The target is a YciI family protein from Pseudomonadota. Its site is a mostly helical surface that mixes hydrophobic side chains with charged ones.

Target sequence: MNANQPASPEGAPSIASFFIVIATDHPGMSEVRARVRPLHRIWLREHPGHAIYVVHGGPLLDTQGAMDGTLLVVQAAHIDDVHAFVAHDPYVQAGLFAELSVRTWEWTLGRGTS

Starting binder, an 81-residue minibinder: SGLFEAKEYKMVLKTFIKIFKSAKKKGKRVEIKYIPKPNNEADLEFIFFEKGAKEPKFSVILHYTFEQAEEALEKLLKILQ

Structure prediction before any mutation:
Amino acid sequence: MNANQPASPEGAPSIASFFIVIATDHPGMSEVRARVRPLHRIWLREHPGHAIYVVHGGPLLDTQGAMDGTLLVVQAAHIDDVHAFVAHDPYVQAGLFAELSVRTWEWTLGRGTS
Amino acid sequence: SGLFEAKEYKMVLKTFIKIFKSAKKKGKRVEIKYIPKPNNEADLEFIFFEKGAKEPKFSVILHYTFEQAEEALEKLLKILQ
Repeated sequence: MNANQPASPEGAPSIASFFIVIATDHPGMSEVRARVRPLHRIWLREHPGHAIYVVHGGPLLDTQGAMDGTLLVVQAAHIDDVHAFVAHDPYVQAGLFAELSVRTWEWTLGRGTS
Repeated sequence: SGLFEAKEYKMVLKTFIKIFKSAKKKGKRVEIKYIPKPNNEADLEFIFFEKGAKEPKFSVILHYTFEQAEEALEKLLKILQ
């Protein structure tokens, strides 16, 4: 999408969509997750070279309350930007996840209540 | 949490180099607190500020061997001047 003219009079950025990133850890990876988590938390806030914004983020928990996955809500113009961002996530670089998917998401409830 | 394996440490350092270069370019301050520990270990606390902010935005602590912490400090502080 090469035409980034905003349609809105308030000068909002060009069209951006929301995406859900959901990932499940390989079994037995709790120590890897714990070691890398501080850098992952920085990456969610500081991701040089990636045209995305992390809206929400947090671990997924198993039935015992232990972290075994990751859920992010990300805003970006294109799904490819989200894939590139995720590929450089320290968790991905450390081989934490058995499965990871990115899906387009429409935010309808709770938007603008901050 | 444990000490980084060698590949993990290298990935962590490369990522921090990118982050620190970007923070310097944007005028954002990052402070590093060195916390020596027994058994040839050290923690580094990284404290991030928005441009012009007096209060920290967030901070994290990473656990290193002394050799890793020394190398990380040397490389990262050079970026900050």

None of these binders has been made or tested, so every structure and every effect on binding is a prediction. Each candidate makes one swap in the working design, meaning the best design so far, and is compared with it. A swap is carried forward only where stated.

Should I expect F to E at position 4, a binder loop residue resting against the target's R35, to boost binding?

No, expect a steep decline. The candidate has no reliable bound position. Glutamate could in principle pair with arginine, but that apparently cannot replace the fit of a phenyl ring against R35.

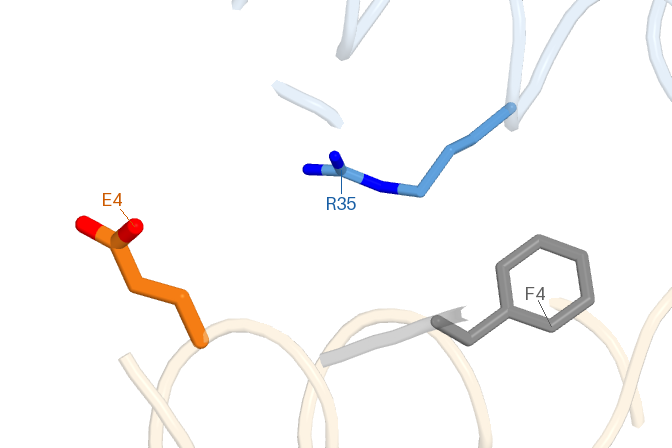
F to E at position 4, laid onto the earlier pose, with the old side chain gray, the new one orange and the target's R35 blue. Dashes in these pictures mark polar contacts in a single prediction; the text goes by what most predictions agree on, which may be fewer bonds.

Suppose K to Q at position 18 were present, replacing a lysine in the binder's first helix that only grazes the target's P48 and H88. Would this become a poorer binder?

Yes, a poorer one is predicted, and its placement is uncertain. The lost positive charge may matter, but such light contacts do not explain the decline.

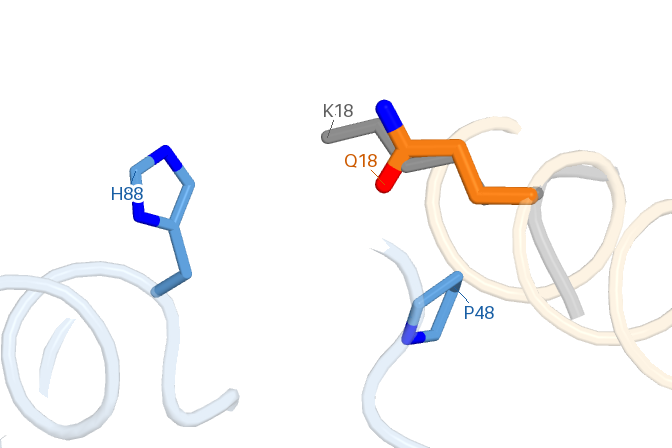
K to Q at position 18, with the target's P48 and H88.

Does K to S at position 57, a spot on the binder's third strand with no lasting target contact, weaken binding?

Yes, it is predicted to, and no dependable bound arrangement emerges. Contacts offer no explanation, though an indirect effect on the strand or on overall charge is possible.

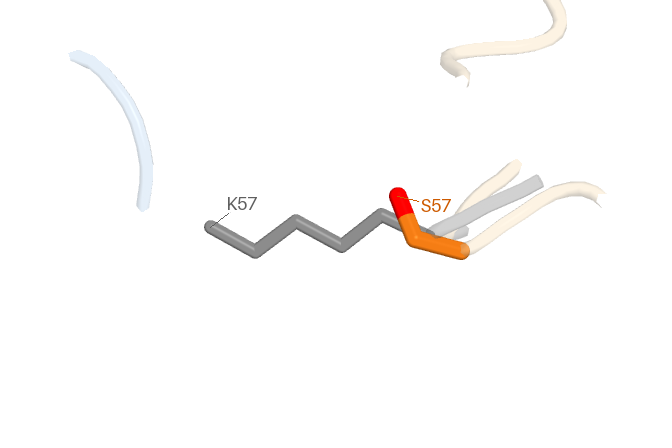
K to S at position 57, with no target residue near enough to draw.

The binder's neighboring F58 lies against the target's I42 and R45. How does F to K at position 58 fare compared with the working design?

It fares far worse in the prediction, with no settled place on the target. Flexible, charged lysine is probably a poor cover for I42, and R45 may repel it.

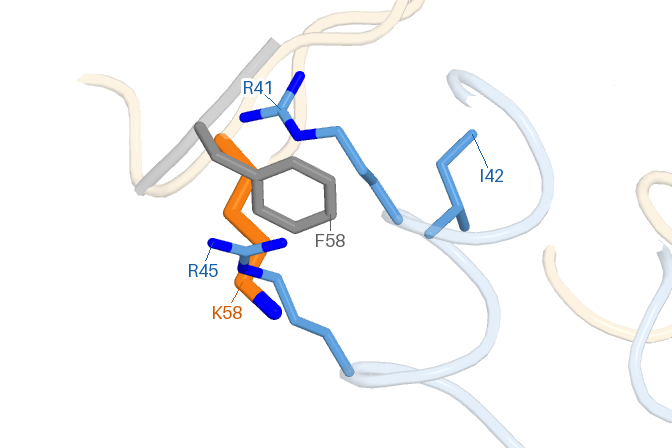
F to K at position 58, laid onto the earlier pose, with the target's R41, I42 and R45.

Weaker or stronger: the binder with F to T at position 4, replacing the ring that leans on the target's R35?

Much weaker, as modelled, and the docking is unclear. Threonine is uncharged but small, which suggests that losing the ring is costly even when no charge is introduced.

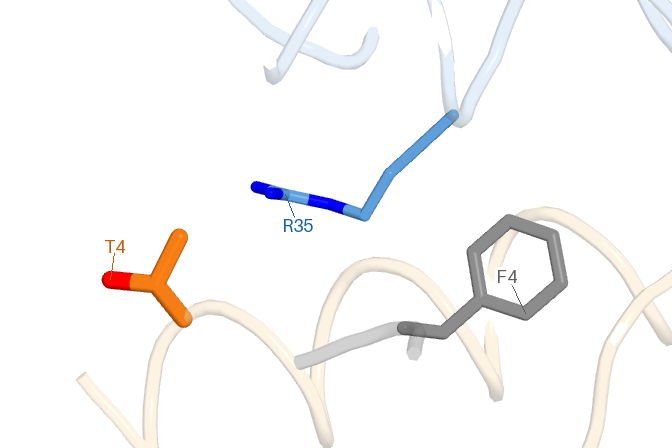
F to T at position 4, laid onto the earlier pose, with the target's R35.

E8, in the binder's first helix, forms a salt bridge with the target's R35. Should I expect E to F at position 8 to boost binding?

No, expect a large decline. The candidate cannot be placed with confidence. A ring suits binder position 4, beside the same arginine, but position 8 seems to need a negative charge.

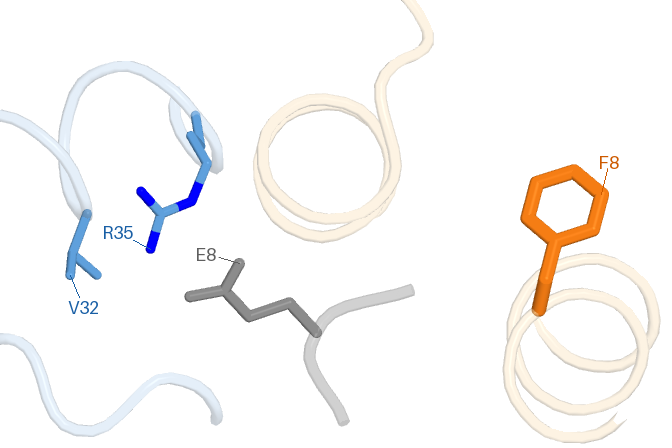
E to F at position 8, laid onto the earlier pose, with the target's V32 and R35.

Suppose F to N at position 48 were present, where the binder's second strand presses on the target's I42. Would binding suffer?

Yes, it is predicted to suffer badly, leaving no trustworthy picture of the complex. Short, polar asparagine probably fails to cover the hydrophobic I42, and may also loosen the binder's own packing.

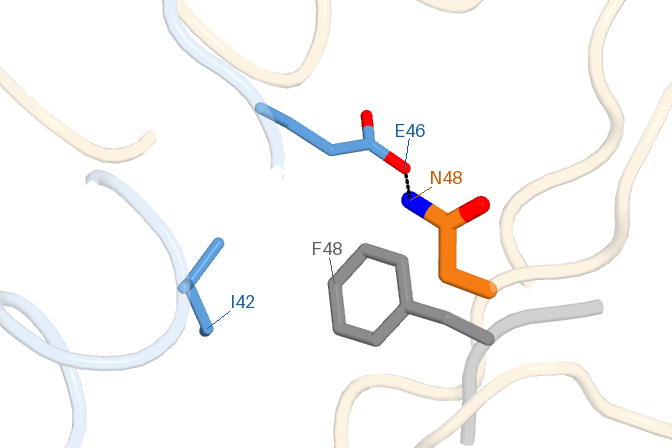
F to N at position 48, with the target's I42 and E46.

Does E to K at position 8, replacing the helix glutamate paired with the target's R35, weaken binding?

Yes, predicted binding falls sharply, and how the two proteins meet is unresolved. Lysine puts like charges together. Since neutral phenylalanine also does badly here, the missing salt bridge is the likely common cause.

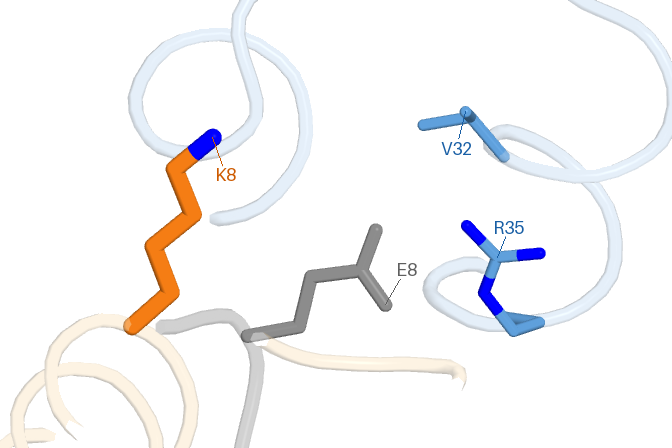
E to K at position 8, laid onto the earlier pose, with the target's V32 and R35.

Could you briefly describe how F to N at position 58 fares, given that this strand phenylalanine covers the target's I42 and R45?

It is computed to fare far worse, with no clear binding mode. Asparagine is neutral, so charge repulsion cannot be the whole story at this position. Loss of the broad nonpolar face would fit both this swap and lysine.

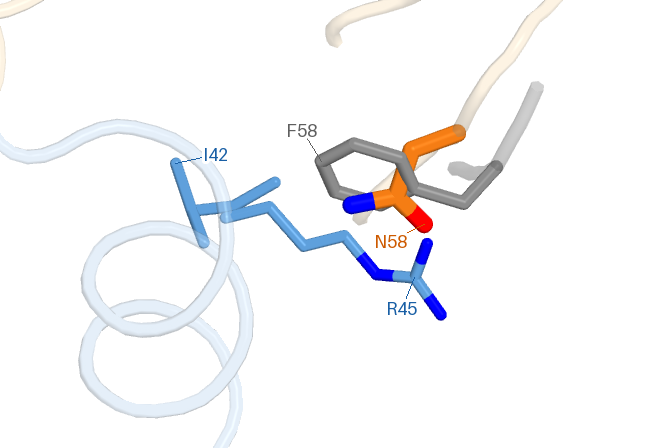
F to N at position 58, with the target's I42 and R45.

Weaker or stronger: the binder with L to P at position 3, a loop residue that just brushes the target's R35?

Much stronger, by prediction, and this candidate becomes the working design. Proline itself still makes only glancing contact, but the binder's E5 now rests against R35 in addition to its salt bridge. Proline restricts backbone motion, so it may hold the loop in a shape that presents its neighbors better.

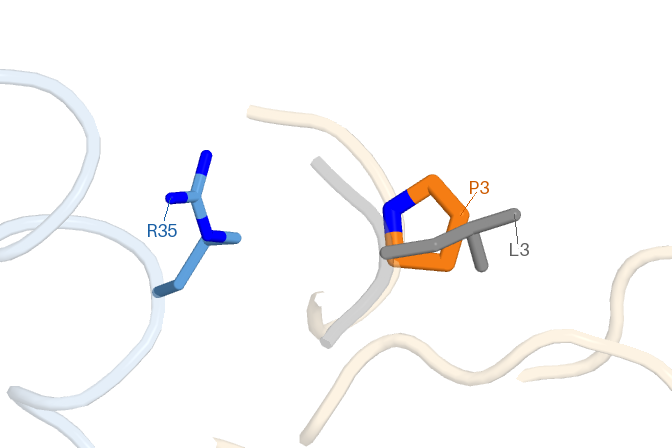
L to P at position 3, with the target's R35.

With P3 in the binder, should I expect a boost from L to K at position 62, where the third strand meets the target's P38?

No, expect a severe decline. No convincing bound arrangement remains. The nonpolar ring of P38 offers nothing to balance lysine's charge, which probably makes leucine the better partner.

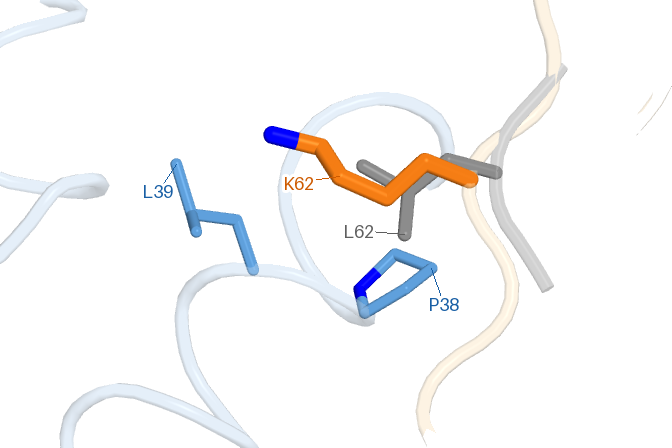
L to K at position 62, laid onto the earlier pose, with the target's P38 and L39.

In the working design, the binder's F58 now touches the target's R41 as well as I42 and R45. Suppose F to E at position 58 were present. Would this become a poorer binder?

Yes, a far poorer one is expected, with its position on the target in doubt. Two nearby arginines make glutamate look attractive, but their long side chains also provide packing surface, and together with I42 they seem to prefer the ring.

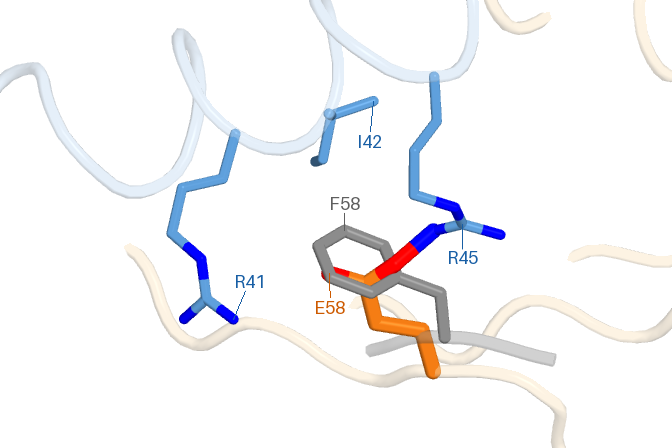
F to E at position 58, with the target's R41, I42 and R45.

Does L to V at position 62, changing the strand leucine that sits against the target's P38, weaken binding?

Yes, greatly, according to the prediction, and the new contacts cannot be read reliably. Valine is hydrophobic and generally suits strands, but it is shorter than leucine and may not reach far enough.

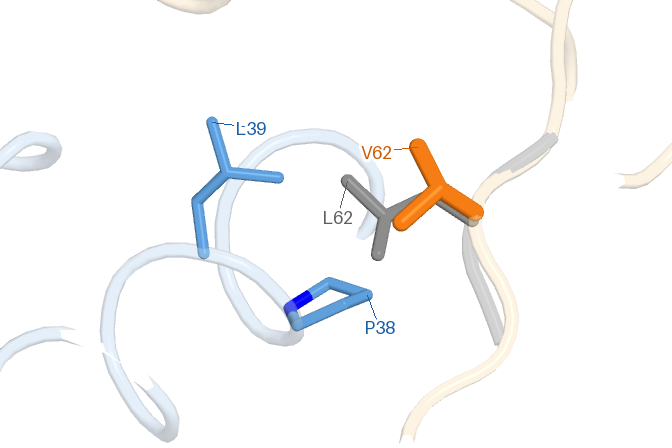
L to V at position 62, with the target's P38 and L39.

How does F to Q at position 58 fare compared with the working design, whose ring spans the target's R41, I42 and R45?

It fares worse, as modelled. Glutamine makes a hydrogen bond to the backbone of R41 and still lies against I42, but no longer against R45. These contacts may explain why the decline is less severe than with lysine, asparagine or glutamate, though they apparently do not make up for the ring.

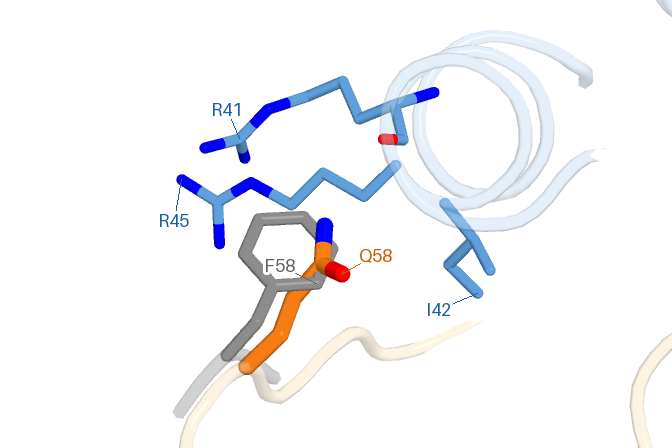
F to Q at position 58, with the target's R41, I42 and R45.

Weaker or stronger: the binder with F to Y at position 58, adding a hydroxyl to the ring that contacts the target's R41, I42 and R45?

Much weaker is the prediction. Tyrosine keeps R45 and hydrogen-bonds to the target's E46, but gives up R41 and I42. Elsewhere, the binder's I19 loses its contact with I42, and the binder's K28 loses its salt bridge with E46. Accommodating the hydroxyl seems to disturb the packing around I42, at a cost the hydrogen bond does not repay.

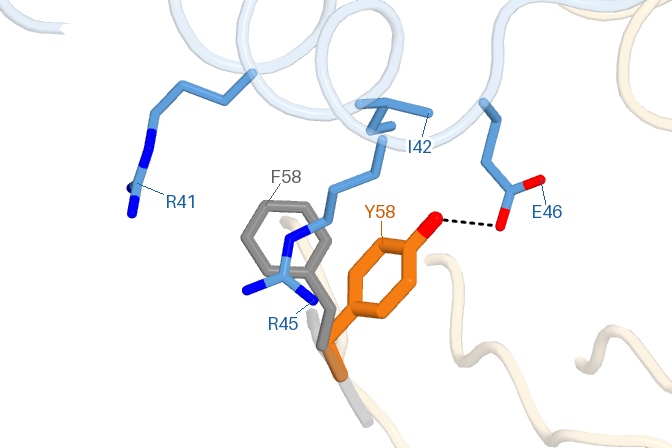
F to Y at position 58, with the target's R41, I42, R45 and E46.

Should I expect L to A at position 62, the strand residue nestled against the target's P38, to boost binding?

No, expect a large drop. Alanine only skims the target's P38 and L39. Taken with lysine and valine, this suggests that the position needs both nonpolar character and leucine's reach.

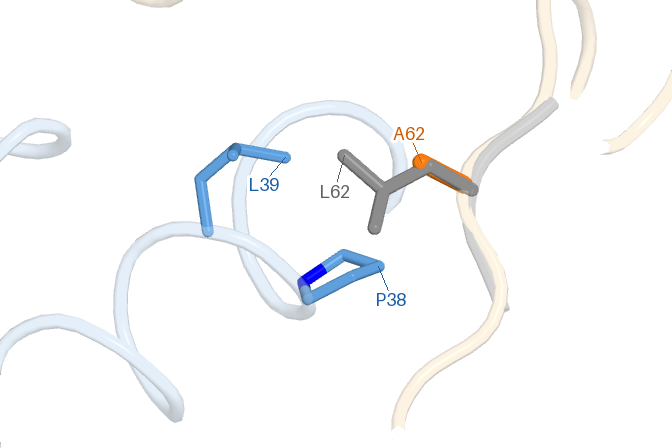
L to A at position 62, with the target's P38 and L39.

Suppose V to I at position 12 were present, where the binder's first helix bears on the target's L39. Would this become a poorer binder?

Yes, a much poorer one in the computed comparison. The binder sits differently, and the isoleucine meets the target's I42 instead. The fit beside L39 may be too close to admit even one extra carbon.

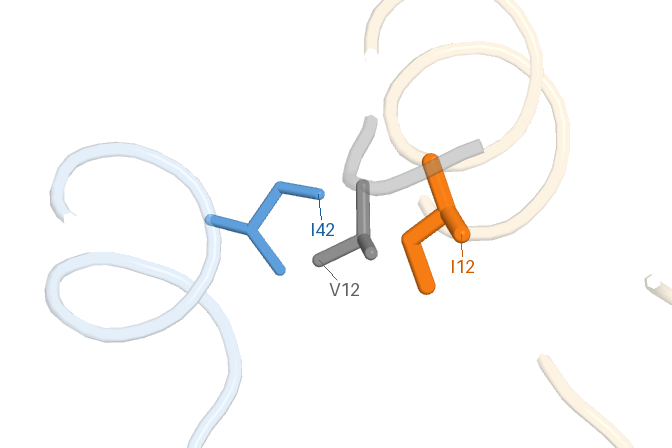
V to I at position 12, with the old binder laid onto the new pose and the target's I42 drawn.

Does F to Y at position 4, adding a hydroxyl to the loop ring that lies along the target's R35, weaken binding?

Yes, it is predicted to weaken it heavily, and no firm placement is found. An aromatic ring alone is apparently not enough. Glutamate, threonine and tyrosine all bring polar groups to a spot that seems to favor a plain phenyl ring.

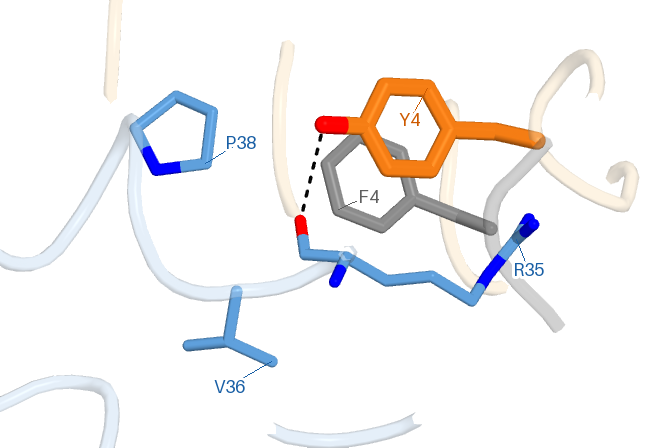
F to Y at position 4, with the target's R35, V36 and P38.

F16, in the binder's first helix, contacts the target's L39 and I42. Could you say briefly how F to L at position 16 fares compared with the working design?

It fares far better in the prediction, and the swap is kept. Leucine stays against L39 but no longer leans on I42. The smaller side chain may let the surrounding helix and strands settle more comfortably on the target, although the contacts alone do not establish why it helps.

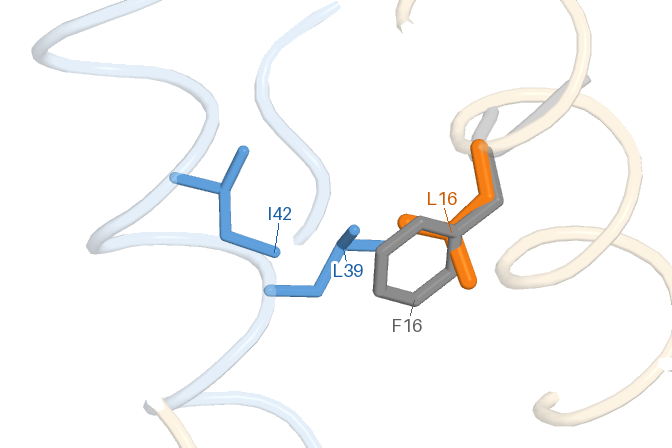
F to L at position 16, with the target's L39 and I42.

Which design ranks highest overall?

It is the one carrying L to P at position 3 and F to L at position 16. It is predicted to bind far better than the starting design, and its interface is modelled with confidence.

Final sequence: SGPFEAKEYKMVLKTLIKIFKSAKKKGKRVEIKYIPKPNNEADLEFIFFEKGAKEPKFSVILHYTFEQAEEALEKLLKILQ

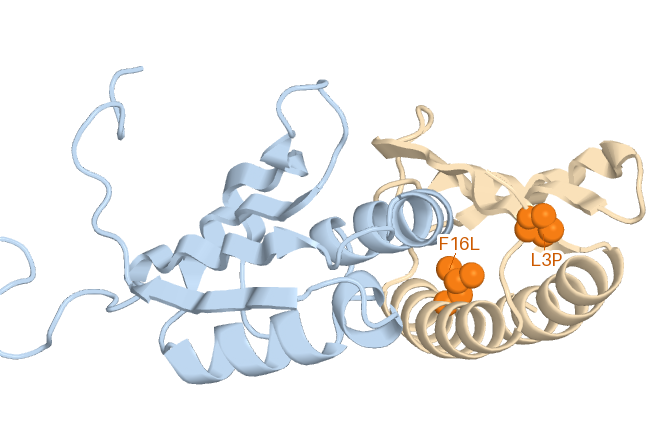
The whole final complex, with the target pale blue, the binder pale orange and the side chains that differ from the start as orange spheres.

What does this target want from a binder?

At the target's R35, the predictions favor a phenyl ring at binder position 4 and a glutamate at 8. The binder's E5 also pairs with that arginine, and proline at 3 probably helps by shaping the loop.

Across the target's P38, L39 and I42, they favor closely sized hydrophobic side chains on the binder: leucine at 62 for P38, valine at 12 and leucine at 16 for L39, and phenylalanines at 48 and 58 for I42. They also favor keeping the binder's lysines at 18 and 57, for reasons the contacts leave open.

The predictions argue against losing the negative charge at binder position 8, shortening or charging 62, and enlarging 12. They likewise discourage polar or charged replacements for the rings at 4, 48 and 58, including tyrosine at 4 or 58, even where a new hydrogen bond or salt bridge looks within reach.